# A nanobody against a Bacillota carbohydrate-binding protein

The target is a carbohydrate-binding protein from a Bacillota bacterium.

Target sequence: MFKNGVLTPDMVSQGEPVTVEYDGLLSRCGADHIYLHYGFDGWHDSRTIPMSHRPVAGYMATVVADGSEEVNFCFKDSANNWDNNSGWNWNCKIK

Starting nanobody, numbered sequentially along its chain: QVQLQESGGGLVQPGGSLRLSCAASGTDFSLNAMGWYRQAPGKERELVASIFPDGIARYAESVEGRFTISRDNVKNTLYLQMNSLKPEDTAMYYCRDFYENSWGQGTQVTVSS

All structures and effects on binding described here are computed predictions, not measurements.

## The CDR loops and the target's strands

Trial 1. With L31F+Y99Q, is the binder predicted to hold the target more firmly than the starting design, the first baseline?

Prediction: No, less firmly. In the baseline, CDR1's L31 lies against target R54 and forms a backbone hydrogen bond with it, while CDR3's Y99 touches target E21, R54 and M60. The variant cannot be placed reliably, so its contacts offer no explanation.

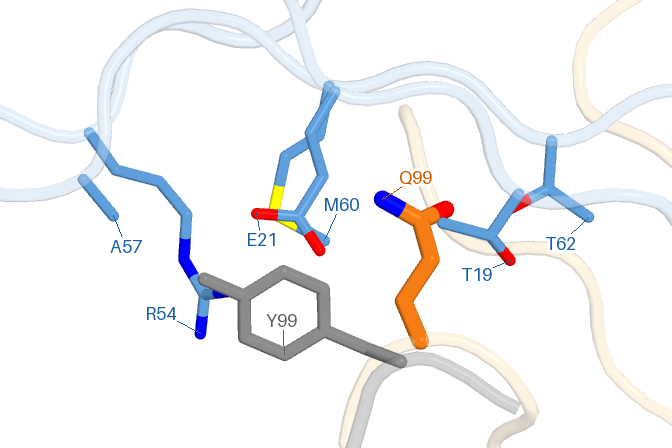
Y99Q near target E21, R54 and M60, with the old side chain gray, the new one orange and target residues blue. Throughout, dashed lines are the polar contacts of just the one model drawn; the text counts only contacts that most of the models share.

Trial 2. Is F52Y+F98I positive, negative or null for predicted affinity?

Prediction: Negative, most likely. CDR2's F52 covers target P17, T62, V63 and V64. CDR3's F98 also meets P17, and its backbone hydrogen-bonds to target T19. The new pose is uncertain; either the added hydroxyl or the lost ring may disturb this largely nonpolar packing.

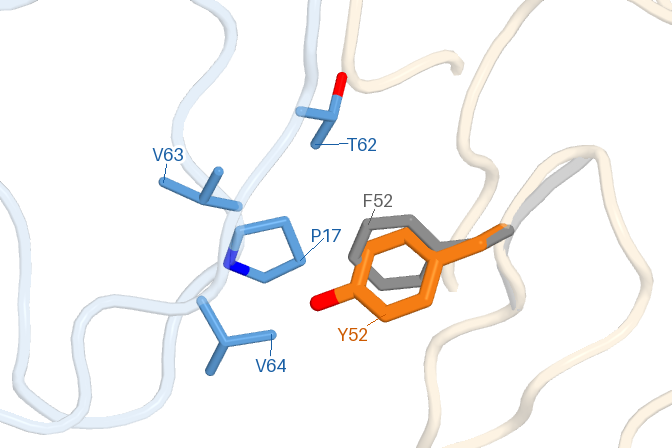
F52Y overlaid on the baseline pose, beside target P17, T62 and V64.

Trial 3. Is A33V+F52W expected to bind more or less avidly than the baseline?

Prediction: Less avidly. CDR1's A33 and CDR2's F52 both touch target T62. Enlarging both could crowd that spot, though no dependable pose confirms it.

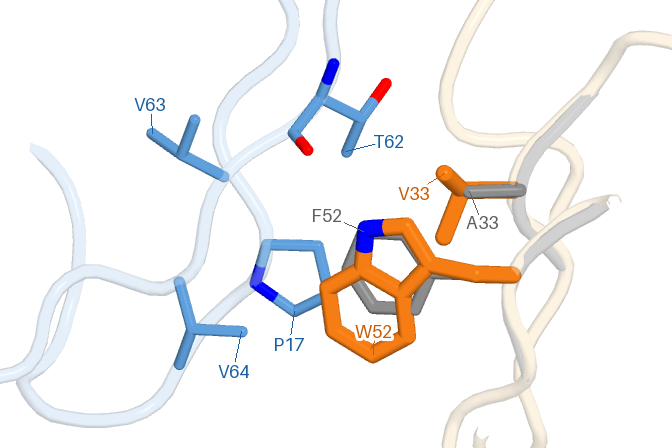
A33V+F52W overlaid on the baseline pose, beside target P17, T62 and V64.

Trial 4. In what direction, if any, does A33K+Y99K move modelled binding?

Prediction: Downward. The binder's placement becomes unclear. Lysine may be too long and charged for alanine's place against target T62, or may be repelled by target R54 where tyrosine sits.

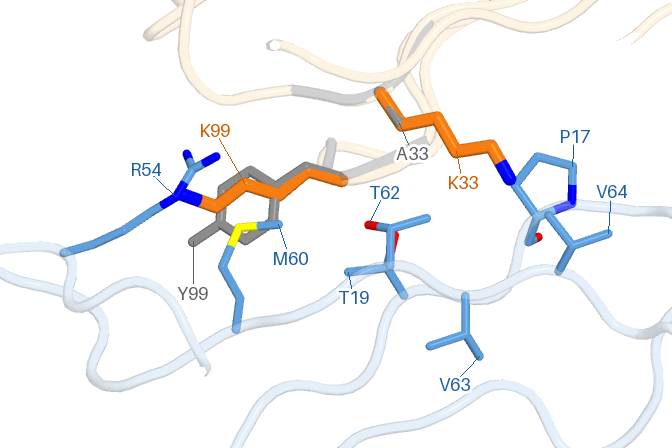
A33K+Y99K overlaid on the baseline pose, beside target R54, M60 and T62.

Trial 5. Can A33V alone be expected to out-bind the baseline?

Prediction: Yes, it can. Valine keeps alanine's contact with target T62 and also reaches P17, while framework L47 gains contact with target E16. Two extra methyl groups plausibly fill a small gap. This also points to F52W as the liability in trial 3. A33V joins the baseline.

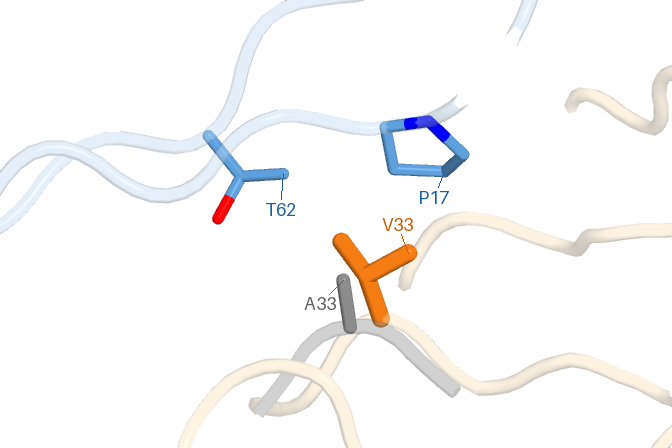
A33V beside target P17 and T62.

Trial 6. Is L31R+R58F predicted to strengthen or weaken the complex?

Prediction: It weakens it. Binder position 31 loses its steady contact with target R54. In CDR2, F58 touches target V64 as arginine does, but cannot keep the salt bridge to target D66. Either loss could be responsible.

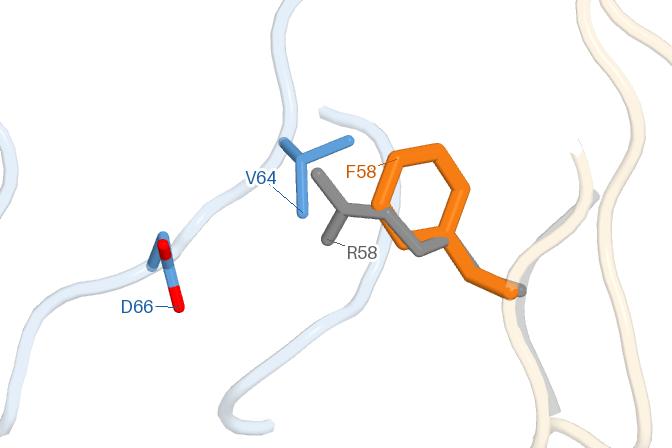
R58F beside target V64 and D66.

Trial 7. With V33R+F98L, would the modelled grip be firmer?

Prediction: No, far looser. Binder V33 and F98 both rest against target P17, and the variant has no trustworthy pose. A bulky charge at 33 or the missing aromatic face at 98 may spoil the fit around this proline.

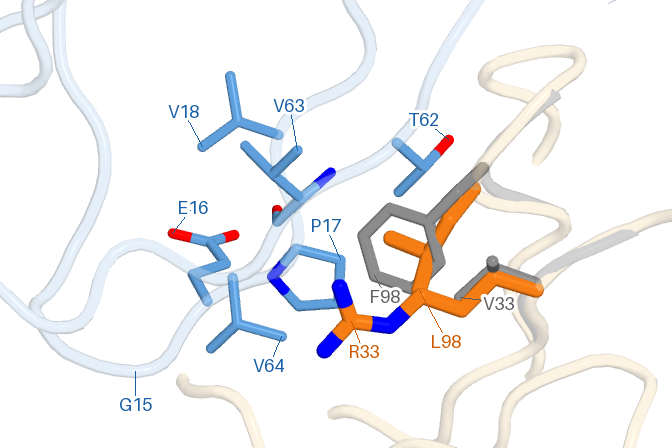
V33R+F98L overlaid on the baseline pose, beside target E16, P17 and T62.

Trial 8. How does L31Y+S50A rate for predicted affinity: positive, negative or null?

Prediction: Strongly negative, most likely. Binder L31 touches target R54, and CDR2's S50 touches target P17. One replacement adds bulk and the other removes a hydroxyl, but without a reliable structure the cause stays open.

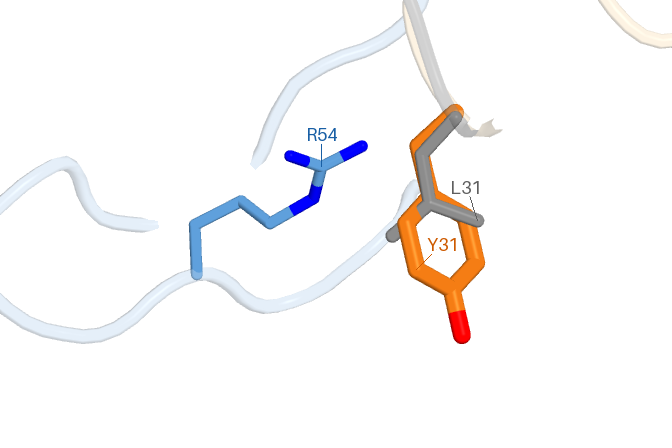
L31Y overlaid on the baseline pose, beside target R54.

Trial 9. Is the F52N variant predicted to bind less or more avidly?

Prediction: Far less avidly. The binder's phenyl ring lies across target T62 and V64, and with asparagine no clear pose emerges. A small polar amide probably cannot replace the ring's packing against their methyl groups.

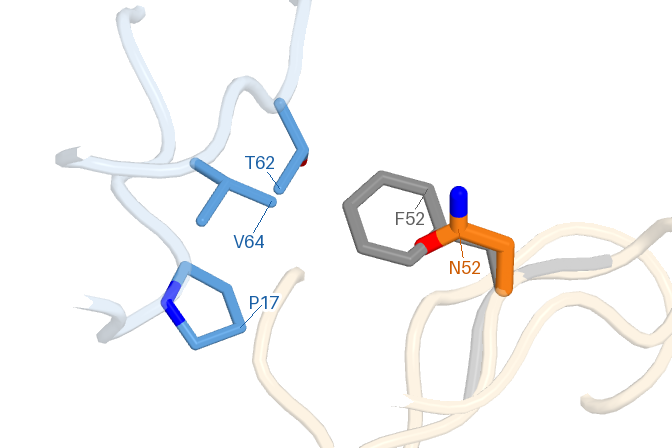
F52N overlaid on the baseline pose, beside target P17, T62 and V64.

## Around target R54, T62 and D66

Trial 10. Which way, if any, does N32D+Y99E shift computed binding?

Prediction: Sharply upward. CDR1's N32 only grazes target R54, whereas D32 forms a salt bridge with it. Binder E99 keeps tyrosine's packing against target R54 and M60, but hydrogen-bonds to T62 instead of R54. Binder L31 slips away from that arginine. Two acids plausibly suit its positive charge, although their shares cannot be separated. Both join the baseline.

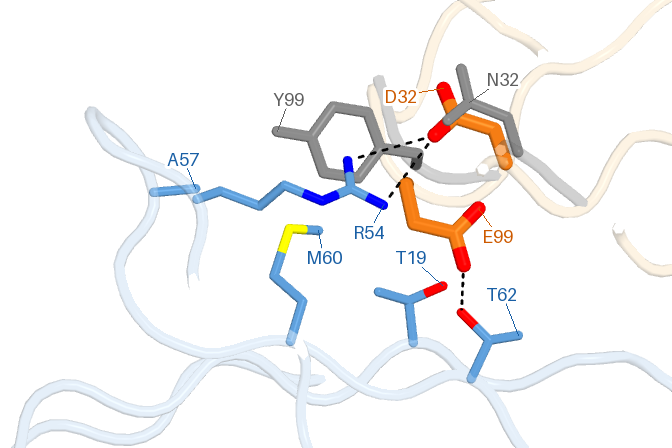
N32D+Y99E beside target R54, M60 and T62.

Trial 11. Can R58F beat this baseline in predicted binding?

Prediction: No, it roughly ties. The binder trades a salt bridge with target D66 for packing against target V64, apparently an even exchange. The baseline keeps R58.

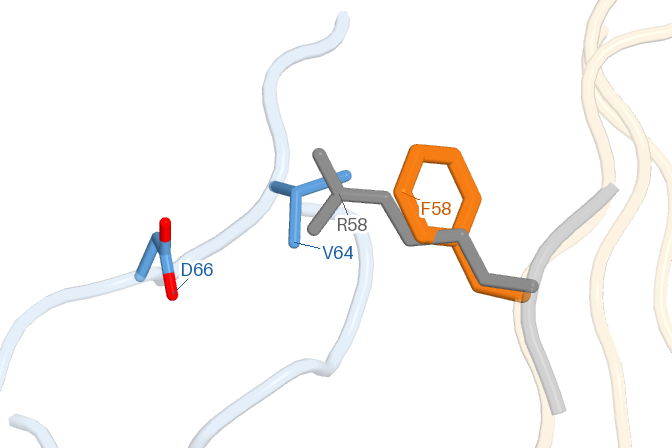
R58F beside target V64 and D66.

Trial 12. Does F52Y+E99Y strengthen or weaken the modelled complex?

Prediction: It weakens it greatly. The pair adds a hydroxyl to the ring lying on target T62 and V64, and removes the acid that touches target R54 and hydrogen-bonds to T62. With the pose unresolved, either could be to blame.

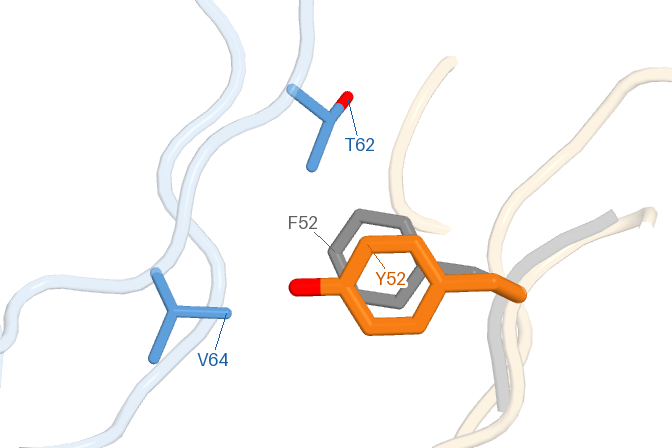
F52Y overlaid on the baseline pose, beside target T62 and V64.

Trial 13. Given V33K, is the binder expected to hold on more firmly?

Prediction: No, much less firmly. Valine fits against target P17 and T62, while the lysine variant finds no convincing placement. As trials 4 and 7 also suggest, this site seems ill suited to a long, positive side chain.

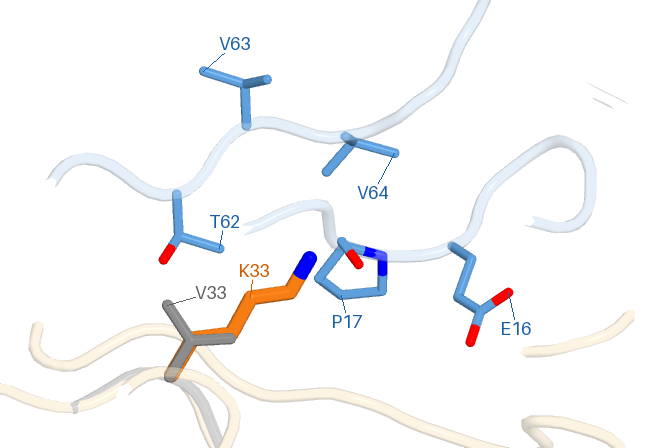
V33K overlaid on the baseline pose, beside target P17 and T62.

Trial 14. Is the computed effect of R58I on affinity positive, negative or null?

Prediction: Strongly negative, most likely. Isoleucine cannot form arginine's salt bridge with target D66, and the pose becomes doubtful. Yet phenylalanine is tolerated without that bridge, so perhaps the shorter, branched isoleucine fails to make compensating contact with target V64.

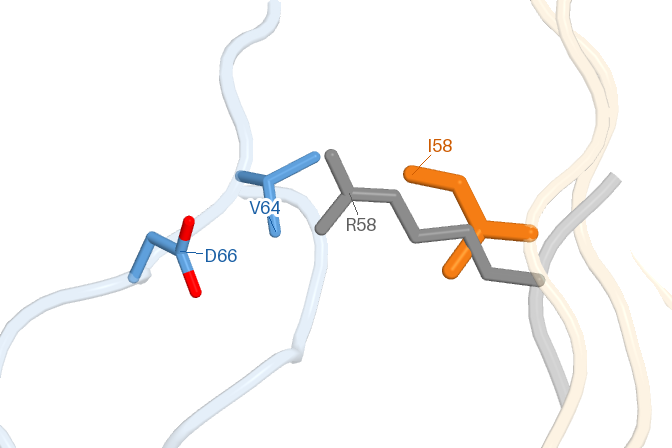
R58I beside target V64 and D66.

## CDR1 beside target R54, CDR3 beside target P17

Trial 15. Is S30G+L31R predicted to bind less or more avidly than the baseline?

Prediction: More avidly. Binder position 30 makes no lasting target contact before or after. L31 only brushes target R54, while R31 packs against it despite their like charges. Nearby binder acids D32 and E99, absent in trial 6, might offset the repulsion, or glycine might let the loop adjust. Both replacements enter the baseline.

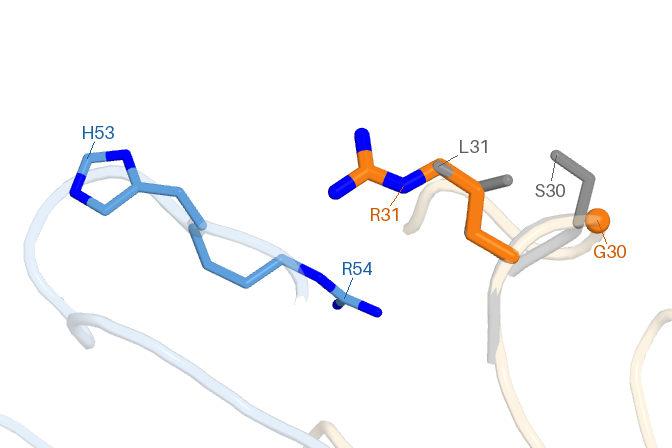
S30G+L31R beside target H53 and R54.

Trial 16. In what direction, if any, does F98Q move predicted binding?

Prediction: Steeply downward. Binder F98 rests on target P17 and hydrogen-bonds through its backbone to target T19; the variant cannot be positioned with confidence. Flexible, polar glutamine is probably a poor substitute for a flat ring against proline.

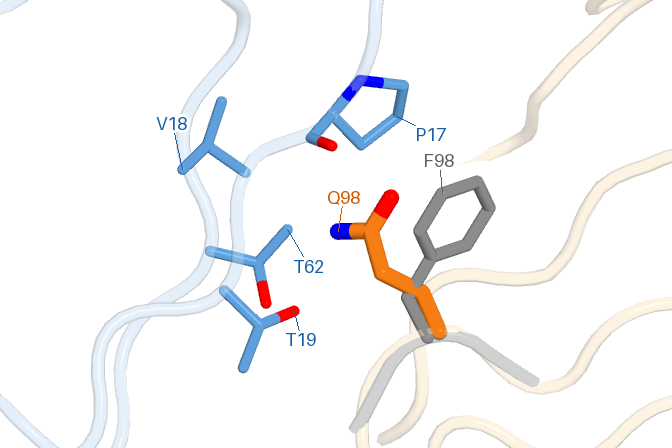
F98Q overlaid on the baseline pose, beside target P17 and T19.

Trial 17. Can F98Y be expected to out-bind the baseline?

Prediction: No, it comes out about level. Tyrosine preserves the contact with target P17, although the backbone hydrogen bond to target T19 disappears, as does binder R31's packing against target R54. The ring appears to matter more than that bond. The baseline keeps F98.

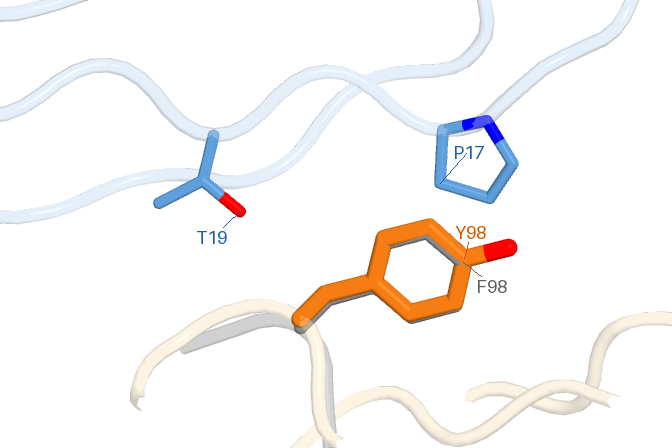
F98Y beside target P17 and T19.

## The whole interface

The best design carries S30G+L31R+N32D+A33V+Y99E. It is predicted to bind far better than the start, with a confidently modelled interface.

Final sequence: QVQLQESGGGLVQPGGSLRLSCAASGTDFGRDVMGWYRQAPGKERELVASIFPDGIARYAESVEGRFTISRDNVKNTLYLQMNSLKPEDTAMYYCRDFEENSWGQGTQVTVSS

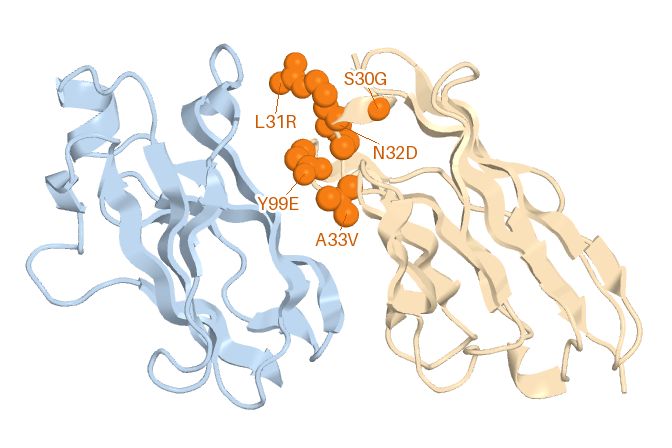
The final complex, with the target pale blue, the binder pale orange and side chains that differ from the start as orange spheres.

The predictions favor nonpolar packing on target P17, T62 and V64: a compact valine at binder position 33, phenylalanine at 52, and phenylalanine or tyrosine at 98. Around target R54 they favor the binder acids D32 and E99, then G30 with R31, each supported only as a pair. At binder position 58, arginine reaching target D66 and phenylalanine touching V64 fare about equally.

Other binder residues complete the modelled interface but are not tested individually: Y37, L47 and R96 meet target E16, S50 touches target P17, and E44 forms a salt bridge with target K95.

The predictions disfavor long positive side chains at binder position 33, polar amides in place of the rings at 52 and 98, tryptophan at 52 and isoleucine at 58. Tyrosine at 52 is also suspect, though it appears only alongside other replacements.